Researcher: The target is UPF0248 protein DRO12_01760 from a Thermoprotei archaeon: MLKGKTMREAINSILWNQRESKERYSLLVLDRFDGIIEIPLREVERVDRGYIYFRDPPGKFIPIHRVRAILKDGEIVWSRRKST

The starting antibody Fv, with its heavy (HC) and light (LC) chains each numbered sequentially, is: VH: QVQLVQSGAEVKKPGSSVKVSCKASGGLISYDAVSWVRQAPGQGLEWMGWILLLLDMINYAQKFQGRVIITADESSNTAYMELNSLKSEDTAVYYCAKAELVRNPSGTYRLRMDKDIWGQGTMVTVSS VL: DIVLTQTPLSLPVSLGDQASISCRSSQSLVLSDGNSYLHWYLQKPGQSPKLLIYKASNRFSGVPDRFSGSGSGTDFTLKISRVEAEDLGVYFCSQLDLLLPITFGAGTKLELK

Computed backbone of the complex, before any changes:
Amino acid sequence: MLKGKTMREAINSILWNQRESKERYSLLVLDRFDGIIEIPLREVERVDRGYIYFRDPPGKFIPIHRVRAILKDGEIVWSRRKST
Amino acid sequence: QVQLVQSGAEVKKPGSSVKVSCKASGGLISYDAVSWVRQAPGQGLEWMGWILLLLDMINYAQKFQGRVIITADESSNTAYMELNSLKSEDTAVYYCAKAELVRNPSGTYRLRMDKDIWGQGTMVTVSS
Amino acid sequence: DIVLTQTPLSLPVSLGDQASISCRSSQSLVLSDGNSYLHWYLQKPGQSPKLLIYKASNRFSGVPDRFSGSGSGTDFTLKISRVEAEDLGVYFCSQLDLLLPITFGAGTKLELK
Repeated sequence: MLKGKTMREAINSILWNQRESKERYSLLVLDRFDGIIEIPLREVERVDRGYIYFRDPPGKFIPIHRVRAILKDGEIVWSRRKST
Repeated sequence: QVQLVQSGAEVKKPGSSVKVSCKASGGLISYDAVSWVRQAPGQGLEWMGWILLLLDMINYAQKFQGRVIITADESSNTAYMELNSLKSEDTAVYYCAKAELVRNPSGTYRLRMDKDIWGQGTMVTVSS
Repeated sequence: DIVLTQTPLSLPVSLGDQASISCRSSQSLVLSDGNSYLHWYLQKPGQSPKLLIYKASNRFSGVPDRFSGSGSGTDFTLKISRVEAEDLGVYFCSQLDLLLPITFGAGTKLELK
């Protein structure tokens, strides 16, 4: 499904797919204070080559490499682990 | 019942390298953080680094940065710690320890602290 | 790096005594969930460390209730209400965090007088 995509491609494929519900997805993100946190994908406004931009607070962004996995319904569907 | 079984004791010369294995049973190594800790004779515990293979995350203690390589092999369910350029002060028992990465209600992930699994230890002796 | 300072380094006791061990952190161990991520281990000769108390005050499975942990932030205490022979050994405090180096206190040797 998302296998073989970069993190940016995987996120964008969900964001632009009108048949997918963004509410089912979340991101595991490296946070400098809380370790790894889960952020609902509905909070993501857009993604470019270097960053993920959030709706709230306006102007919030993080480096895309801090996103370590994508969850769908609580299950990992994309991760940064080495290819199998 | 989860167990970690480490490779056997080794005697090494200064300047050489050692690679200690830590094989898990009863759980998958790829979903857990595996930490490496050493203890010189009569001394306290010293953290060396950890790996969380699922998220491709590795963190080394500053003291060992550049000398230690921590890896994991999902197919054999085994973590490894390699220490290079050995010195006599590297003589120690080397432990692996495993913890699960769990989500708490706030949406943060932390190591599962109500379960603490250590390998039996591997004695590495560095002598001329 | 977080420095954990244990006192005392040696604690001679008689069986049945109350024992108290202190661990002080160079910075707060409170994370966003409000918990202090300070843990206590007991290590007996020839054995790996065994977890006693996690997150400052929670007893690990199978740990007798004569062990209690307290404290928050930077100052922590492990108490043993009535020391038994099986409690002798070296006690370490430790902090664990995905983002920070894991560190250990120097240890407190609980030994018979």

Modeller: Every structure and outcome here is a computed prediction, not an assay result.

Researcher: HC Gly107, in CDR-H3, shares a backbone hydrogen bond with target Glu38. If the binder carried G107L, would binding get stronger?

Modeller: Yes, it is predicted to. Leucine keeps that bond and packs against Glu38, probably adding buried surface, though HC Thr108 loses touch with target Asp34. This becomes the template for further mutations.

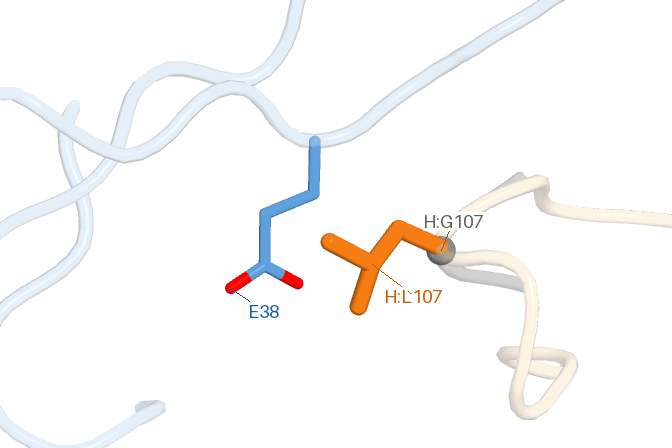
HC G107L beside target Glu38, with the old side chain gray, the new one orange and the target blue. These views use one predicted model apiece and draw its polar contacts as dashes; the text follows the consensus of the predictions, so the two can differ.

Researcher: HC Leu54, in CDR-H2, touches target Ile76 and makes a backbone hydrogen bond with Ser79. True or false: L54I would outperform the template.

Modeller: True, as modelled, so it stays. Isoleucine retains both contacts and also lies against target Ser79 and Arg81. Its branching may suit this surface better.

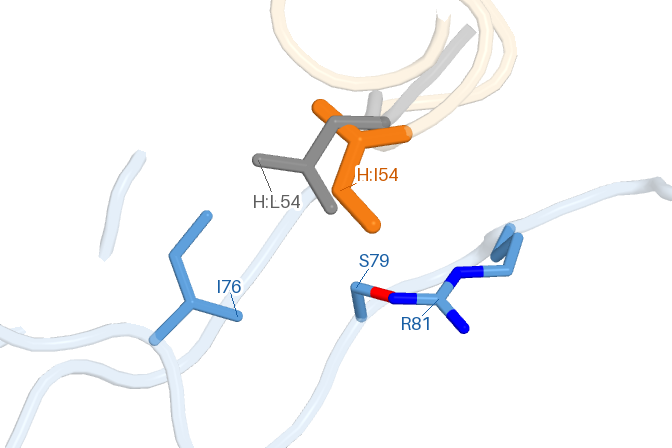
HC L54I with target Ile76, Ser79 and Arg81.

Researcher: HC Tyr109, in CDR-H3, rests on target Leu28 and Ile36, hydrogen-bonding to Glu38 and, backbone to backbone, to Ile36. How would Y109L, plus I54Q at the HC position just changed, alter the interaction?

Modeller: They would weaken it greatly, by prediction, and are dropped. No reliable binding arrangement emerges. Losing the aromatic ring or putting a polar group by target Ile76 could each be responsible.

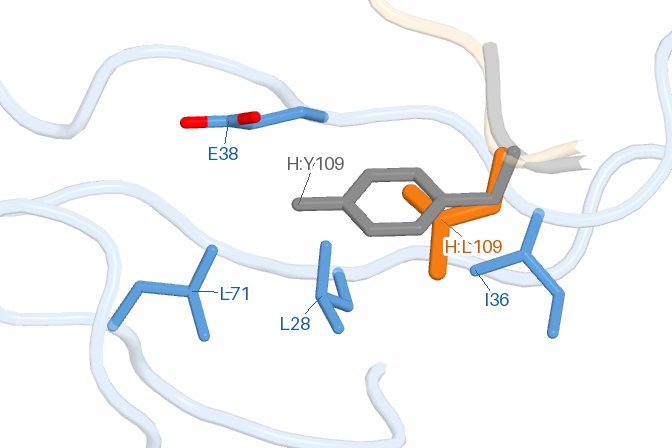
HC Y109L with target Leu28, Ile36, Glu38 and Leu71.

Researcher: What is the expected outcome of HC Y109M alone, replacing that same tyrosine?

Modeller: Likely much impaired, so tyrosine stays. Methionine preserves the packing on target Leu28 and Ile36 and the backbone bond, but loses the hydrogen bond to Glu38. Hydrophobicity alone seems insufficient here.

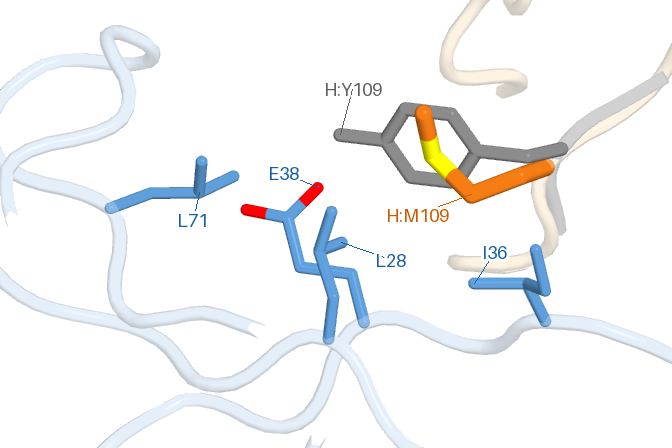
HC Y109M with target Leu28, Ile36, Glu38 and Leu71.

Researcher: HC Leu55, in CDR-H2, contacts target Leu28 and Arg68, with a backbone hydrogen bond to the latter. What does L55E, together with HC Y109M, do to binding?

Modeller: It sharply weakens predicted binding, and the template stands. The binder has no dependable placement. Glutamate may be costly beside target Leu28, but Y109M is already damaging alone.

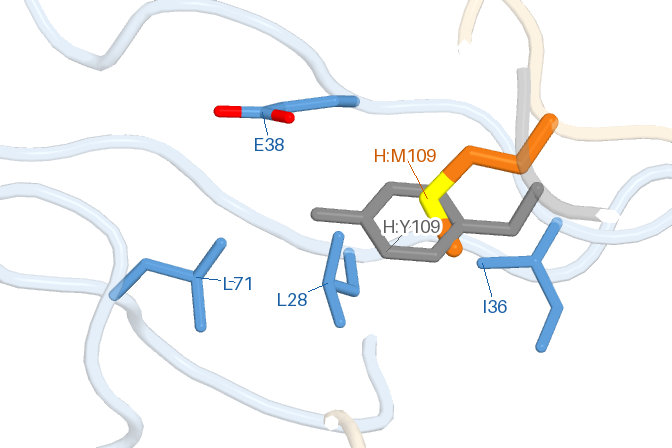
HC Y109M with target Leu28, Ile36, Glu38 and Leu71.

Researcher: LC Asp97, in CDR-L3, has no lasting target contact. Is binding increased, decreased or unchanged with D97T?

Modeller: Increased, in the prediction, and it joins the template. Threonine makes no lasting contact either, so the contacts don't explain the gain.

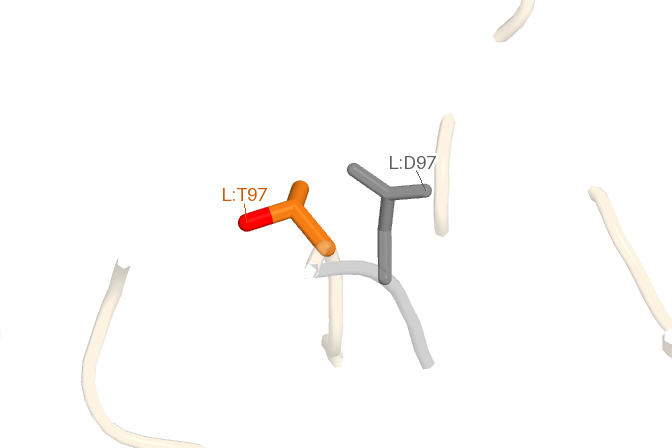
LC D97T, with no target residue close enough to draw.

Researcher: HC Asp56, in CDR-H2, touches target Arg80 and has a backbone hydrogen bond with Arg68. HC Thr108, in CDR-H3, again touches target Asp34. With D56G and T108I, would binding get stronger?

Modeller: Yes, it is expected to, and both carry forward. Glycine keeps the Arg68 bond and pairs its backbone with Arg80's. Isoleucine reaches target Ile37 as well as Asp34, a plausible hydrophobic gain, but this step cannot apportion credit.

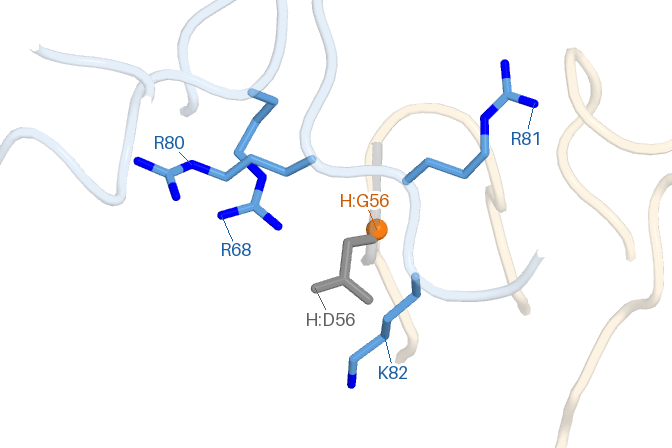
HC D56G with target Arg68, Arg80, Arg81 and Lys82.

Researcher: HC Arg103, in CDR-H3, lies against target Glu38 and forms a salt bridge with it. True or false: R103Y would outperform the template.

Modeller: False, it is predicted to underperform badly and is discarded. Tyrosine only grazes Glu38, and HC Ile54 loses a backbone bond with target Arg81. The missing charge pair is the likeliest cause.

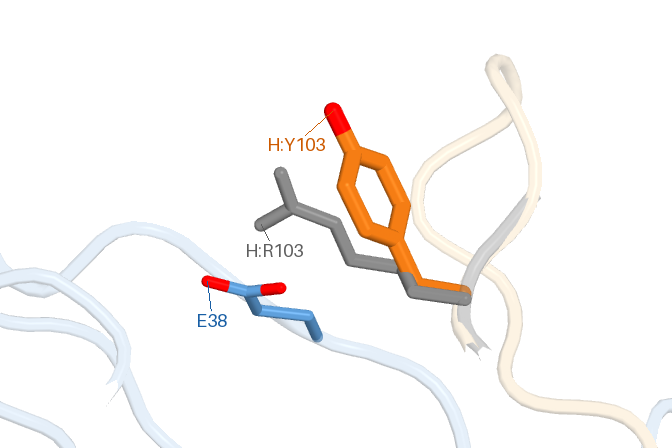
HC R103Y with target Glu38.

Researcher: HC Leu107 now packs against target Glu38 and Pro40, and HC Ile108 against target Asp34 and Ile37. How would L107N with I108E change the interaction?

Modeller: They would weaken it greatly in the model, so neither stays. Asparagine keeps the backbone bond to Glu38 but loses Pro40, while glutamate brings negative charge close to Asp34. Both repulsion and lost packing may outweigh a new salt bridge from HC Arg110 to Asp34.

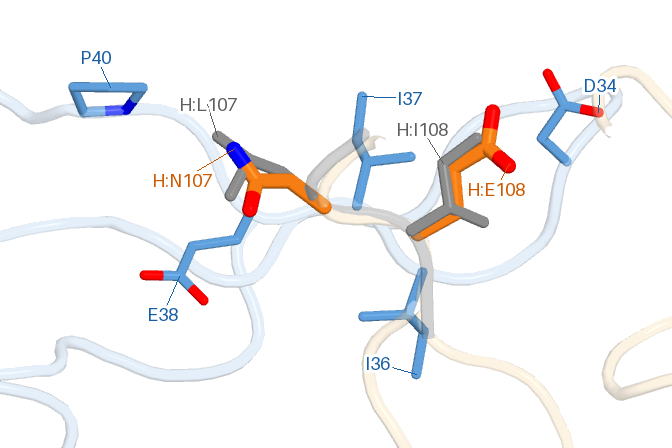
HC L107N and I108E with target Asp34, Ile36, Ile37, Glu38 and Pro40.

Researcher: HC Leu53, in CDR-H2, touches target Lys82 and Ser83 and bonds to Lys82's backbone. HC Tyr109 still holds target Leu28, Ile36 and Glu38. What outcome is expected from L53D with Y109W?

Modeller: Likely comparable to the template, which stands. Aspartate merely brushes target Arg81, while tryptophan reproduces tyrosine's contacts, including the Glu38 hydrogen bond. An aromatic hydrogen-bond donor seems to suit HC position 109, though the two mutations could offset each other.

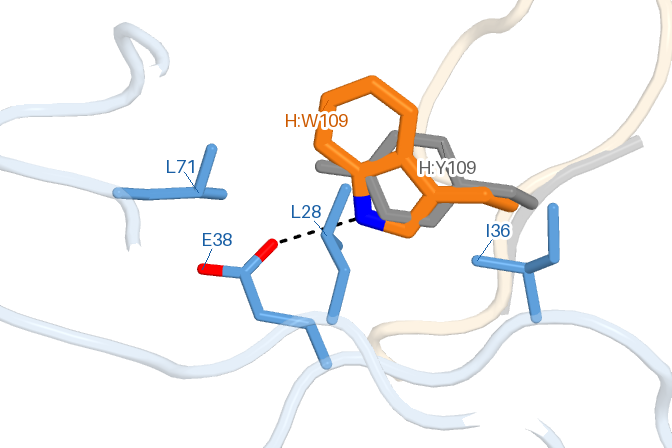
HC Y109W with target Leu28, Ile36, Glu38 and Leu71.

Researcher: Neither HC Ala33, in CDR-H1, nor HC Arg112, in CDR-H3, consistently touches the target. What do A33V and R112D do to binding?

Modeller: They strengthen predicted binding, and both are adopted. Neither new residue makes steady contact, but HC Arg110 gains a salt bridge to target Asp34, while LC Leu98 and Leu99 lose target Ile36 and Gly35, respectively. The effect may be indirect, through loop shape.

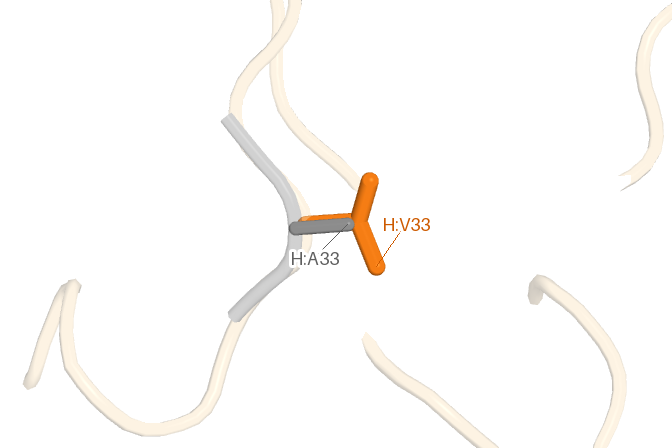
HC A33V, with no target residue close enough to draw.

Researcher: LC Leu99, in CDR-L3, sits against target Phe33 and Asp34. Is binding increased, decreased or unchanged with L99H?

Modeller: Decreased, as computed, so leucine remains. Histidine touches target Arg32, Phe33 and Gly35 and hydrogen-bonds to Phe33's backbone, but leaves Asp34. HC Leu55 and Tyr109 also lose target Ile36 and Ile37, respectively. The new polar contact apparently cannot replace leucine's hydrophobic fit.

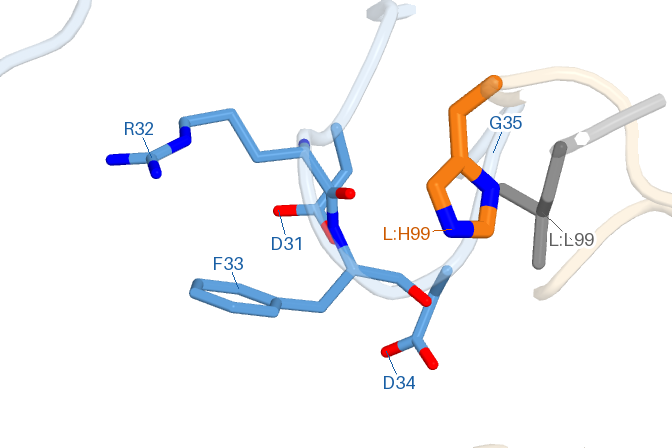
LC L99H with target Asp31, Arg32, Phe33, Asp34 and Gly35.

Researcher: HC Gly56 has its backbone hydrogen bond with target Arg68. If the binder reverted through G56D, would binding get stronger?

Modeller: No, predicted binding stays about the same, and glycine is kept. Aspartate preserves the bond and touches target Arg80. The backbone seems to matter most here, which hints that HC T108I drove the earlier paired gain.

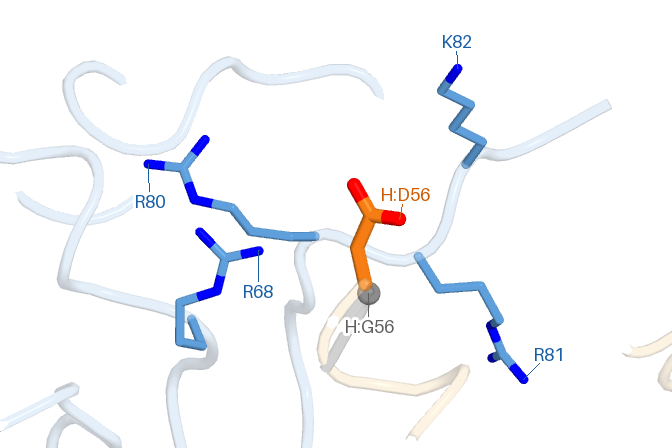
HC G56D with target Arg68, Arg80, Arg81 and Lys82.

Researcher: HC Met57, in CDR-H2, contacts target Leu30 and Ile36, and HC Leu107 contacts target Glu38 and Pro40. True or false: M57L with L107Y would outperform the template.

Modeller: False, they are predicted to tie, leaving the template unchanged. Leucine keeps Leu30 and trades Ile36 for target Arg68. Tyrosine retains the Glu38 packing and backbone bond but loses Pro40, suggesting that contact is dispensable.

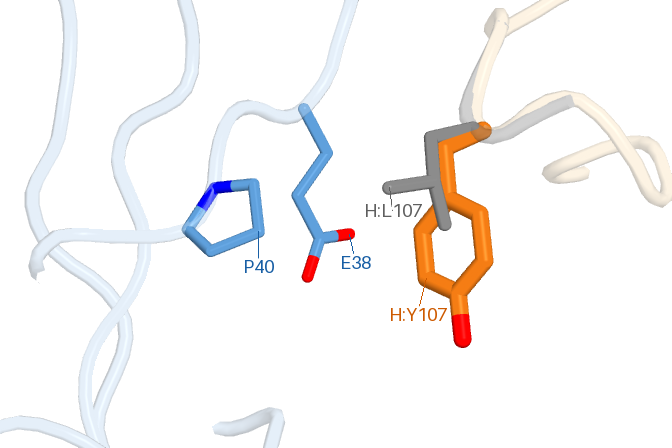
HC L107Y with target Glu38 and Pro40.

Researcher: In CDR-L3, LC Leu99 still packs against target Phe33 and Asp34, while LC Ile102 has no stable contact. How would L99N with I102V change the interaction?

Modeller: They are expected to weaken it and are not kept. Asparagine bonds to Phe33's backbone but gives up the packing, and valine stays out of contact. This echoes the histidine result, although I102V may contribute.

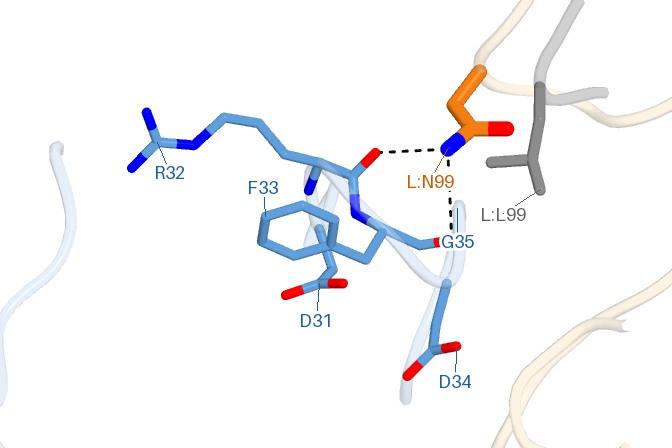
LC L99N with target Asp31, Arg32, Phe33, Asp34 and Gly35.

Researcher: HC Arg103 still packs and pairs with target Glu38. What outcome is expected from R103K?

Modeller: Likely comparable, so arginine stays. Lysine maintains the salt bridge with less packing. Set beside the tyrosine result, this suggests that positive charge is what counts.

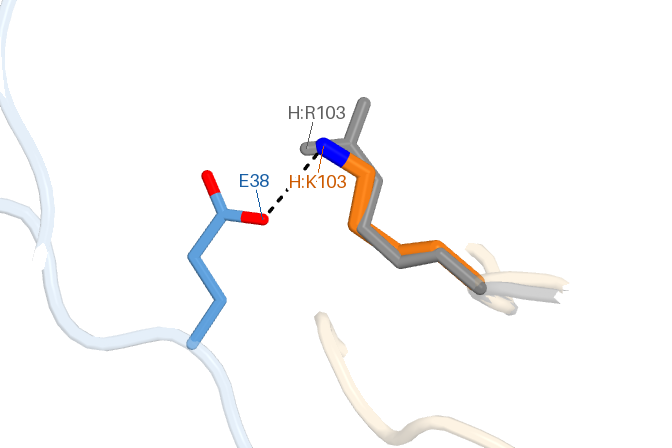
HC R103K with target Glu38.

Researcher: Which design is best overall?

Modeller: The template carrying HC A33V, L54I, D56G, G107L, T108I and R112D, plus LC D97T. It has a confidently modelled interface and is predicted to bind far better than the start: VH: QVQLVQSGAEVKKPGSSVKVSCKASGGLISYDVVSWVRQAPGQGLEWMGWILLILGMINYAQKFQGRVIITADESSNTAYMELNSLKSEDTAVYYCAKAELVRNPSLIYRLDMDKDIWGQGTMVTVSS VL: DIVLTQTPLSLPVSLGDQASISCRSSQSLVLSDGNSYLHWYLQKPGQSPKLLIYKASNRFSGVPDRFSGSGSGTDFTLKISRVEAEDLGVYFCSQLTLLLPITFGAGTKLELK

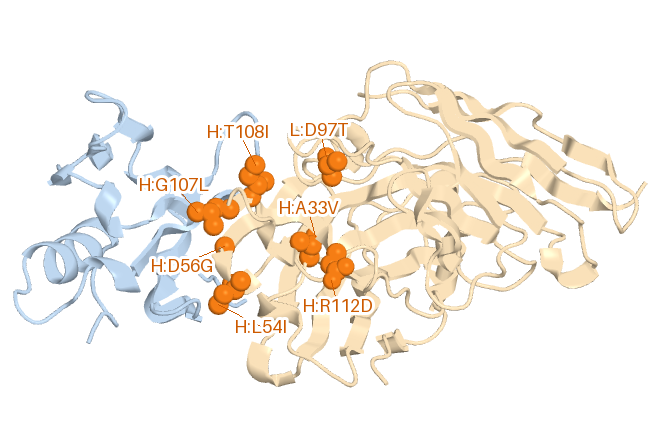
The final complex, with the target pale blue, the binder pale orange and side chains that differ from the start as orange spheres.

Researcher: What does this target want from a binder?

Modeller: The predictions favor a CDR-H3 that pairs its backbone with target Ile36 and Glu38. They favor a positive charge at HC 103 and an aromatic hydrogen-bond donor at HC 109, both reaching Glu38. Bulky, largely nonpolar side chains suit HC 107 and 108, while HC Arg110 pairs with target Asp34.

In CDR-H2, the predictions favor isoleucine at HC 54 against target Ile76, and retain hydrophobic residues at HC 55 and 57 against target Leu28, Leu30 and Ile36. HC 56 accepts glycine or aspartate. At LC 99, leucine is preferred beside target Phe33.

They argue against removing the charge at HC 103, making HC 109 aliphatic or making LC 99 polar. Less certainly, because the evidence comes from paired mutations, they disfavor polar residues at HC 54 and 55 and an acid at HC 108, next to target Asp34.